Side-chain replacements in a minibinder against ArsD

The target is the arsenical resistance operon trans-acting repressor ArsD from Lactobacillales.

Target sequence: MKLELFEPAMCCETGICGPSFDRELIVIANIMQQLKDHPDIEVGRYNLAQNTQAFVENQTAIQLIHKEGKKVLPITIVDGQVVKTGAYPSPEEFTSYTKVDFSQIDHEHLMSE

Starting binder: GRQALREVRIMKKVSRFIKRETLKDFRRSQRKHKRKYKQLIKENKDKKDRKELKREMRDNSEMIDRPIRDNKAFFKRHSKELEREEREAIAAIN

Folding the sequences together gives this model.
């Protein structure tokens, strides 16, 4: 299966890019990294600043931005189908899309608050 | 023909929008980080630590300057490519 994530501009994908942390991006980076360990899952992560060529070449992303504007980002595409716009998927949604269990990550995130 | 011309013009419009919004986001991040560093410096009583925080603030700002420059360079090249594609699409109509 294939999962593609199109993101707004950011200085780094880890959520660690200055004097503070973005906890949602830390969770997303962890999930995307774990998915790379599954040989049956192809993942792509594209943002407007660091992967700009791949981003502008995707007609689905370009047409959504043309219709909806910047608010459509982030865009999640699973096997060529748009499954979510305007927000990152939750760990539960990633679990549903990929059949890889991310429920532990969601629990650990909440406990760290 | 006309469909290709329309598609190039949509891409030009979206490309300009993406460039503008990307630069705004980077500058917003740069300002946000600068404000946080200034707060940390103000709260720190040790002169040596304040000097280190000022250096970190400058380094963080410069780290964000790089993707700003890369973004500008990319969209300069992309704009030239789209101008060529538009000329070709116009020529194909005639």
């Amino acid at each position: 299966m294939k999962l593609e994530l199109f993101e707004p501009a950011m200085c780094c994908e880890t959520g660690i890019c200055g004097p503070s942390f973005d906890r949602e991006l830390i969770v997303i980076a962890n999930i995307m990294q774990q998915l790379k360990d599954h040989p049956d899952i192809e993942v792509g992560r594209y943002n407007l600043a660091q992967n700009t060529q791949a981003f502008v070449e995707n007609q689905t992303a370009i047409q959504l931005i043309h219709k909806e504007g910047k608010k459509v980002l982030p865009i999640t595409i699973v096997d060529g189908q748009v499954v979510k716009t305007g927000a990152y998927p939750s760990p539960e949604e990633f679990t549903s899309y990929t059949k890889v269990d991310f429920s532990q990550i969601d629990h650990e995130h909440l406990m760290s608050e | 023909g006309r469909q290709a011309l329309r598609e190039v013009r949509i891409m030009k419009k979206v490309s300009r929008f993406i460039k503008r919004e990307t630069l705004k986001d980077f500058r917003r991040s740069q300002r946000k980080h600068k404000r946080k560093y200034k707060q940390l410096i103000k709260e720190n009583k040790d002169k040596k630590d304040r000097k280190e925080l000022k250096r970190e603030m400058r380094d963080n700002s410069e780290m964000i300057d790089r993707p700003i420059r890369d973004n500008k360079a990319f969209f300069k090249r992309h704009s030239k490519e789209l101008e060529r594609e538009e000329r070709e699409a116009i020529a194909a109509i005639n």

Every structure and outcome here is computed, with a prediction standing in for an assay.

The first step makes the replacement D25Q in the binder's first helix, and in this model it appears to leave binding no better or worse. Aspartate forms a salt bridge with target K70, whereas glutamine rests against target A9. That bridge seems dispensable, and the starting design remains the current lead.

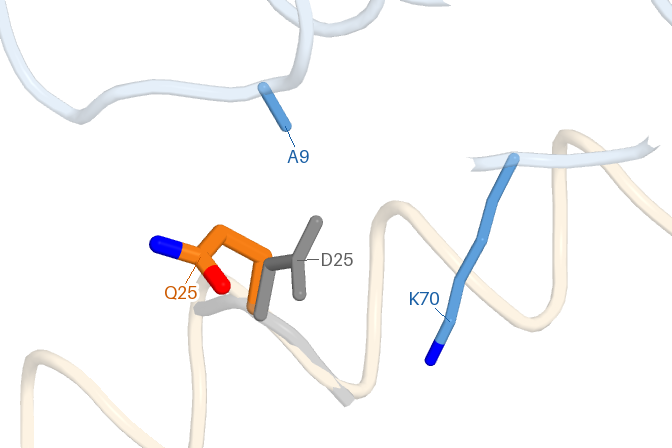
D25Q beside target A9 and K70, with the old side chain gray, the new one orange and target residues blue. These views use one predicted model apiece and draw its polar contacts as dashes; the text goes by what most predictions agree on, which may be fewer bonds.

Following I10T, also in the first helix, the complex shows about the same predicted binding, and the replacement is not kept. Threonine lies against target H66 as isoleucine does. Binder V14 loses its contact with target I65, apparently at little cost.

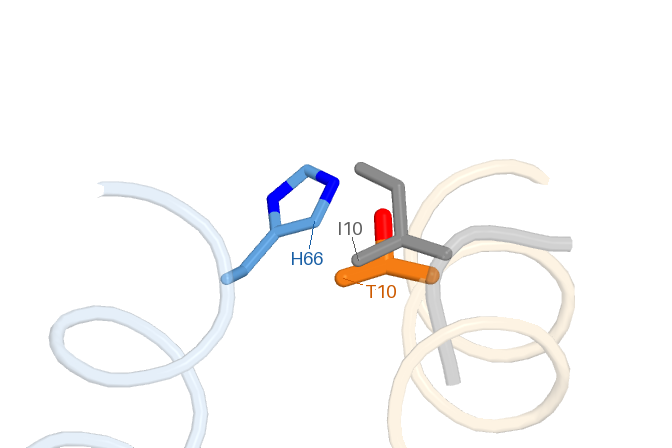
I10T beside target H66.

For V14I with K36W, the computed outcome against the current lead is negative for binding. In the lead, binder V14 nestles against target I62, I65 and H66, and binder K36 meets target loop residue P19. The variant cannot be reliably placed on the target, so either larger side chain could be responsible. Both are dropped.

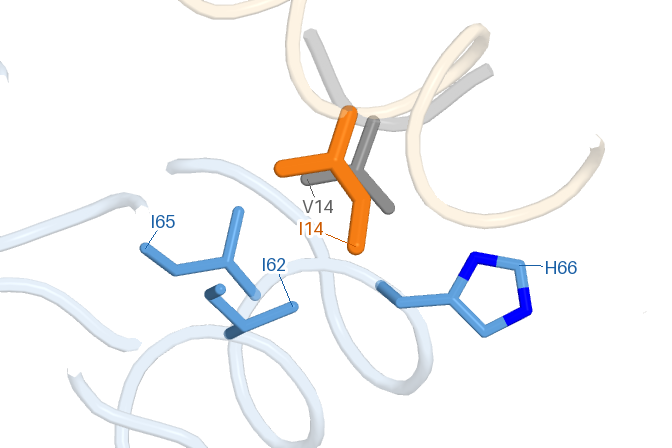
V14I beside target I62, I65 and H66.

Within the binder's first helix, F26L greatly increases predicted affinity and gives a new lead. Phenylalanine touches target A9 and A49; leucine keeps only A49, which binder T22 now also reaches. A smaller hydrophobic side chain may let the helix settle more comfortably against these target loops.

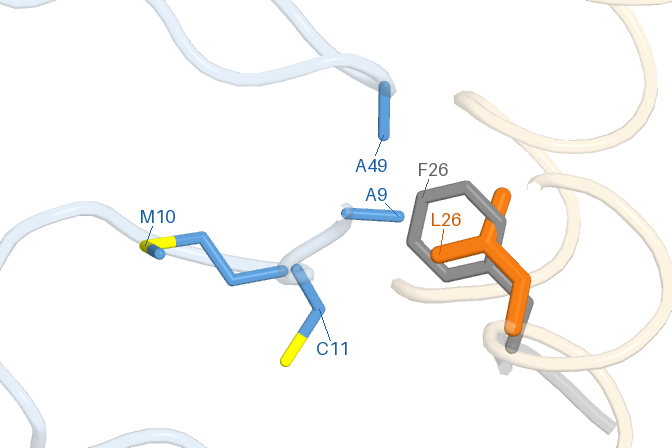
F26L beside target A9, M10, C11 and A49.

Predicted affinity with V14Y and F74H is severely compromised, and the current lead stands. Tyrosine adds bulk where valine meets target I62, I65 and H66, while histidine puts a more polar ring where the second helix covers target T52, Q53 and V56. Either could disturb the fit, but no dependable arrangement of the complex emerges.

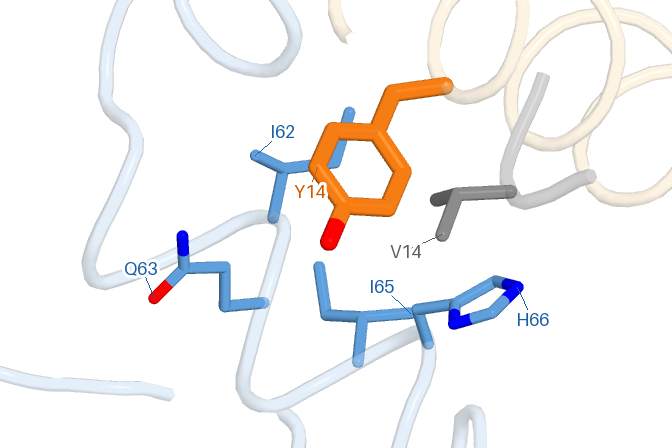
V14Y beside target I62, I65 and H66.

The pair T22I and Y37R sharply reduces computed affinity and is set aside. In the current lead, binder T22 sits against target A9 and A49, and binder Y37 against target P19. Crowding at the first site or loss of a ring against proline at the second is plausible, although the variant's position is too uncertain to tell.

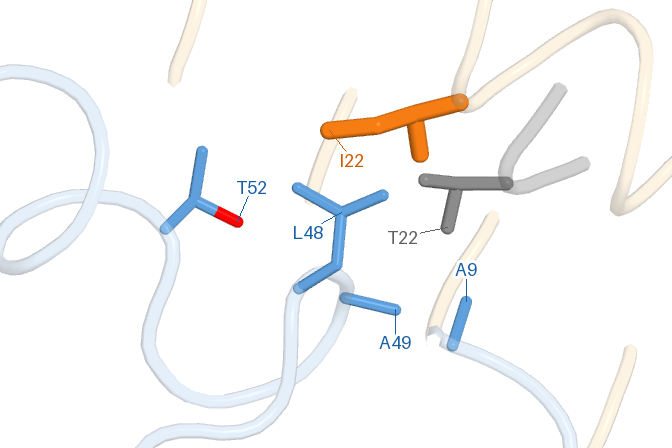
T22I beside target A9, L48, A49 and T52.

In this model, I10T with F74S appears to leave the binder far worse at binding, and neither is kept. The complex has no trustworthy geometry. Since I10T alone is tolerated in the starting design, suspicion falls on F74S, which removes the ring covering target T52, Q53 and V56.

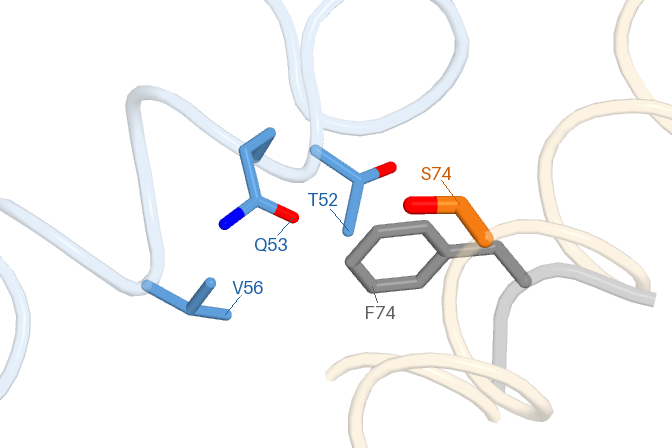
F74S beside target T52, Q53 and V56.

Following I10E, the complex shows greatly impaired predicted binding, so isoleucine stays. Glutamate still touches target H66 and even hydrogen bonds to it, while binder T22 and D25 gain contacts with target L48 and K70, respectively. However, binder M11 loses target V56 and I62, and binder V14 loses target I65. The new interactions seem a poor exchange for that hydrophobic packing.

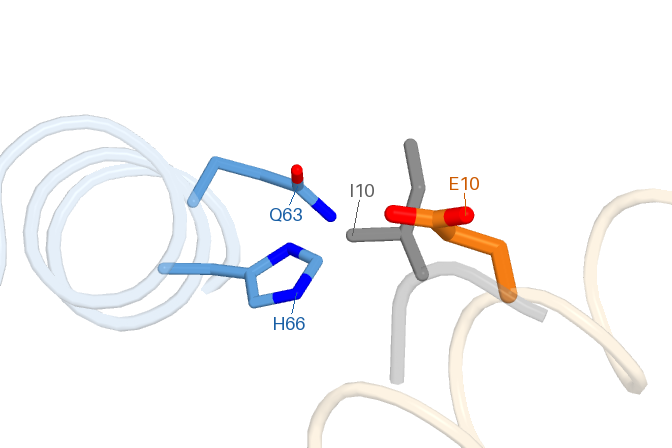
I10E beside target Q63 and H66.

For I64H, in the second helix, the computed outcome is positive for binding, and this variant becomes the current lead. Both side chains touch target C11. The gains lie on the first helix, where binder K32 and H33 reach target S20 and H33 hydrogen bonds to its backbone. The benefit may therefore be indirect.

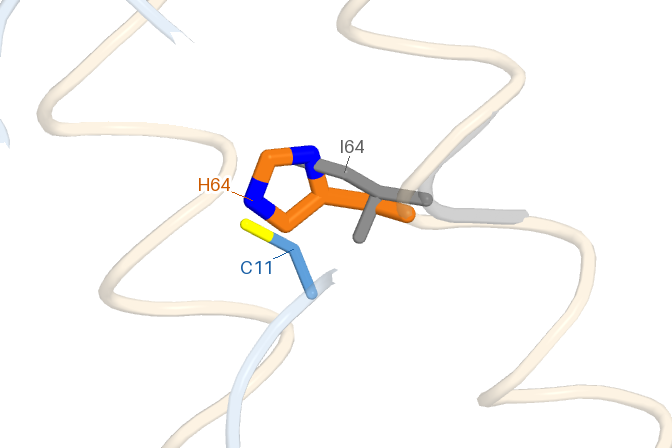
I64H beside target C11.

Within the binder, M11V with Y37R greatly decreases predicted affinity, and both are discarded. Methionine reaches target V56 and I62, which the shorter valine might miss, and arginine again displaces the ring against target P19. Without a credible structure for the variant, neither explanation can be preferred.

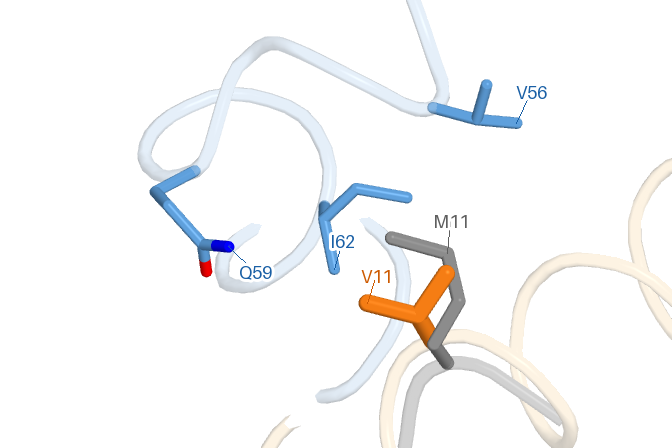
M11V beside target V56, Q59 and I62.

Computed affinity with E21L and N71L is compromised, leaving the current lead in place. Binder L21 still touches target K70 but cannot form glutamate's salt bridge. Binder N71 only grazes target L48, whereas L71 lies against target A49 and T52, and binder T22 gains target L48. Lost charge pairing may outweigh the added packing, but this step does not separate the replacements.

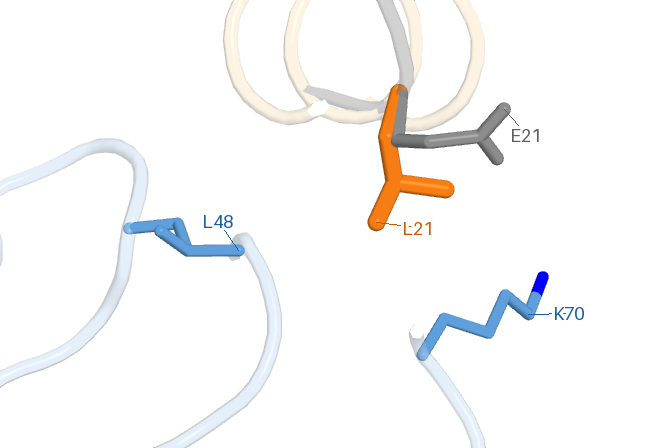
E21L beside target L48 and K70.

The pair I10S and H33T severely compromises predicted affinity and is rejected. Serine scarcely reaches target H66. Threonine keeps target P19 but gives up histidine's contacts with target G18 and S20, including the backbone hydrogen bond. Binder V14 and K32 also lose target I65 and S20, respectively, though binder K36 gains a hydrogen bond to S20. Thinner packing at either site could contribute.

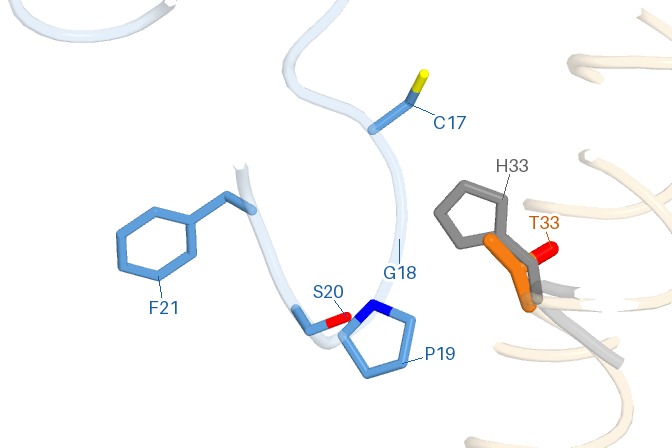
H33T beside target G18, P19 and S20.

In this model, N71T appears to leave binding much as it is, and asparagine is retained. A glancing contact with target L48 gives way to one with target A49, so little seems to be gained or lost.

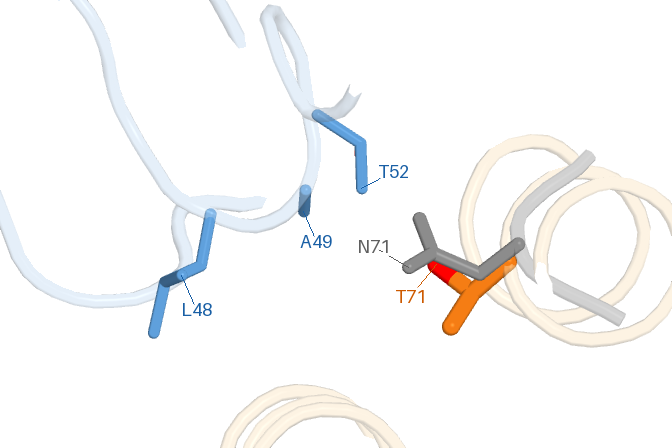
N71T beside target L48, A49 and T52.

Following L26F and Y37V, the complex shows far weaker predicted binding, and the current lead is unchanged. The variant has no reliable placement. Restoring phenylalanine near target A49 undoes a large earlier gain and probably contributes; the effect of removing tyrosine from target P19 cannot be isolated.

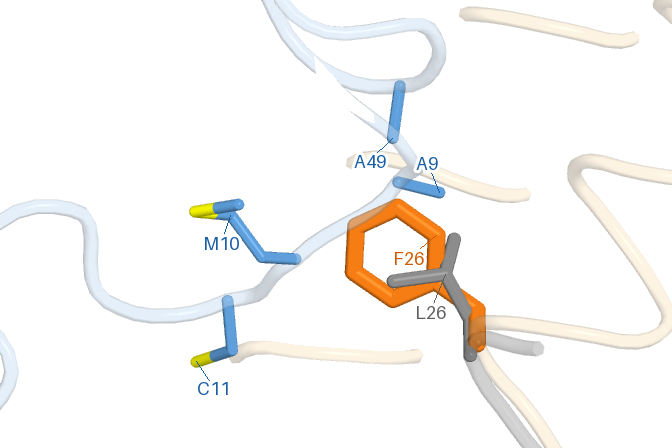
L26F beside target A9, M10, C11 and A49.

For I18G, the computed outcome is strongly negative for binding, and the replacement is dropped. Glycine removes the side chain that meets target L48 and also tends to destabilize helices. Either effect could explain why no convincing complex is predicted.

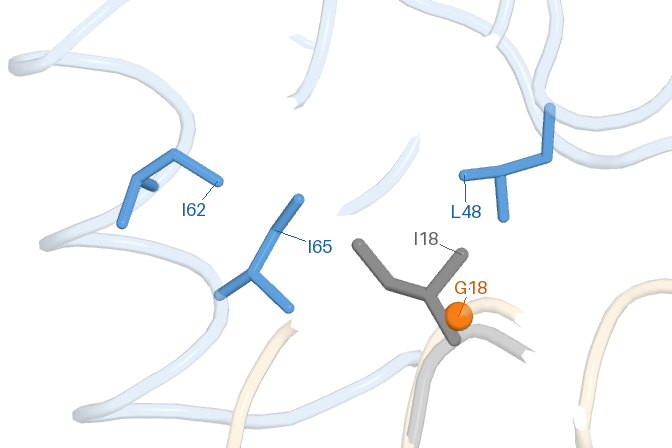
I18G beside target L48, I62 and I65.

Within the binder, E21D does not appreciably alter predicted affinity and is not carried forward. The shorter aspartate preserves both the contact and the salt bridge with target K70, suggesting that exact length matters little while the charge remains.

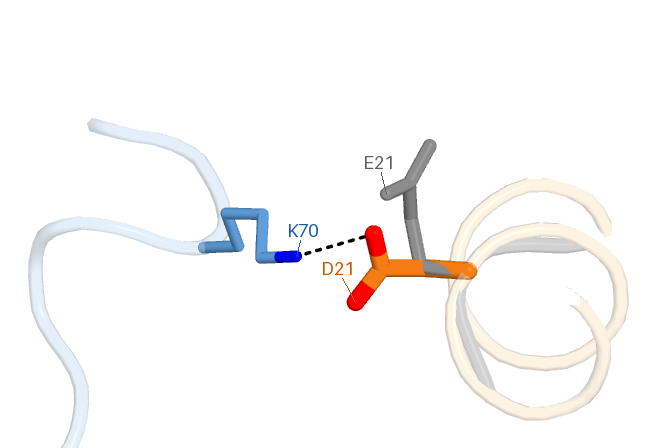
E21D beside target K70.

Predicted affinity with K36E is essentially unaltered, so lysine stays. Glutamate keeps the contact with target P19 and adds a hydrogen bond to target S20, while binder K32 and H33 lose their hold on that serine. These changes may offset each other.

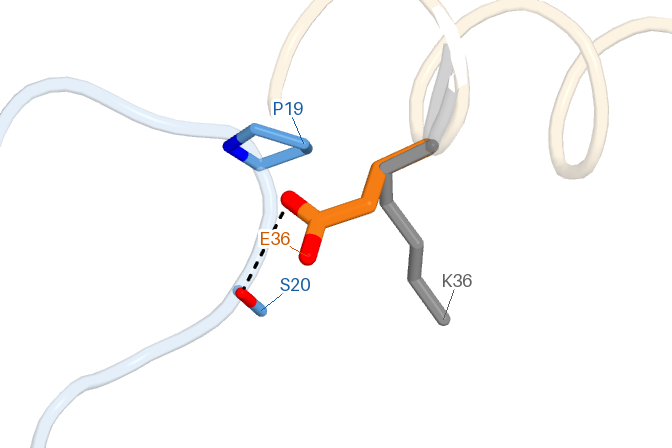
K36E beside target P19 and S20.

The pair F17Y and P67V boosts computed affinity, and both enter the current lead. Tyrosine retains the ring's contacts with target I65, G69 and K70 and adds a hydrogen bond to the K70 backbone. Valine, in the second helix, rests against target C11 and Q50, which proline only brushes. Binder I18 gains target I65, and binder L26 gains target A9 and M10, although binder K32 and H33 loosen their hold on the target loop around G18 and S20. The new hydrogen bond, a more regular helix without proline, or both may account for the gain.

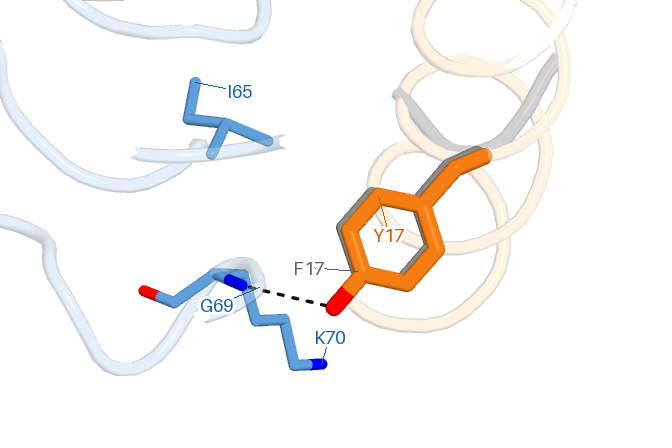
F17Y beside target I65, G69 and K70.

In this model, I18M with F75H appears to leave the binder better at binding, and both are kept. Methionine holds isoleucine's contacts with target L48 and I65 and extends to target F55 and I62. Histidine only skims target T52, against which phenylalanine rests. Fuller coverage of the hydrophobic patch is a plausible cause, but neither replacement is tested alone.

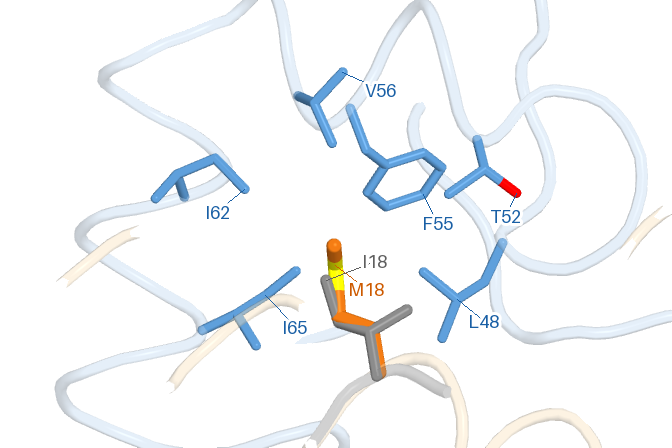
I18M beside target L48, F55, I62 and I65.

The best design overall carries F17Y, I18M, F26L, I64H, P67V and F75H, and is predicted to bind far better than the start, with a confidently modelled interface.

Final sequence: GRQALREVRIMKKVSRYMKRETLKDLRRSQRKHKRKYKQLIKENKDKKDRKELKREMRDNSEMHDRVIRDNKAFHKRHSKELEREEREAIAAIN

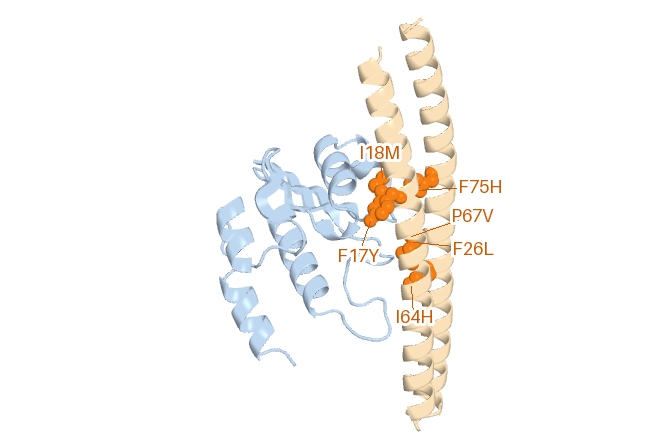
The final complex, with the target pale blue, the binder pale orange and side chains that differ from the start as orange spheres.

The predictions favor a hydrophobic face on the binder's first helix, with M11, V14 and M18 covering target L48, F55, V56, I62 and I65. Beside it, they favor isoleucine or threonine at binder position 10 against target H66, and leucine over phenylalanine at 26 against target A9, M10 and A49. Target K70 is well served by tyrosine at binder position 17 and either acidic residue at 21, while binder H33 and Y37 present rings to target P19. On the second helix, the favored design sets H64 and V67 against target C11, hydrogen bonds N71 to target A49 and T52, and lays F74 over target T52 and Q53. Support for binder Y17, M18, V67 and H75 comes only from paired replacements.

The predictions tolerate D25Q, K36E and N71T, but argue against glutamate at binder position 10 and glycine at 18. With less certainty, because the evidence comes from pairs, they also discourage enlarging binder V14 or T22, shortening M11, H33 or F74, making E21 hydrophobic, or removing the ring of Y37.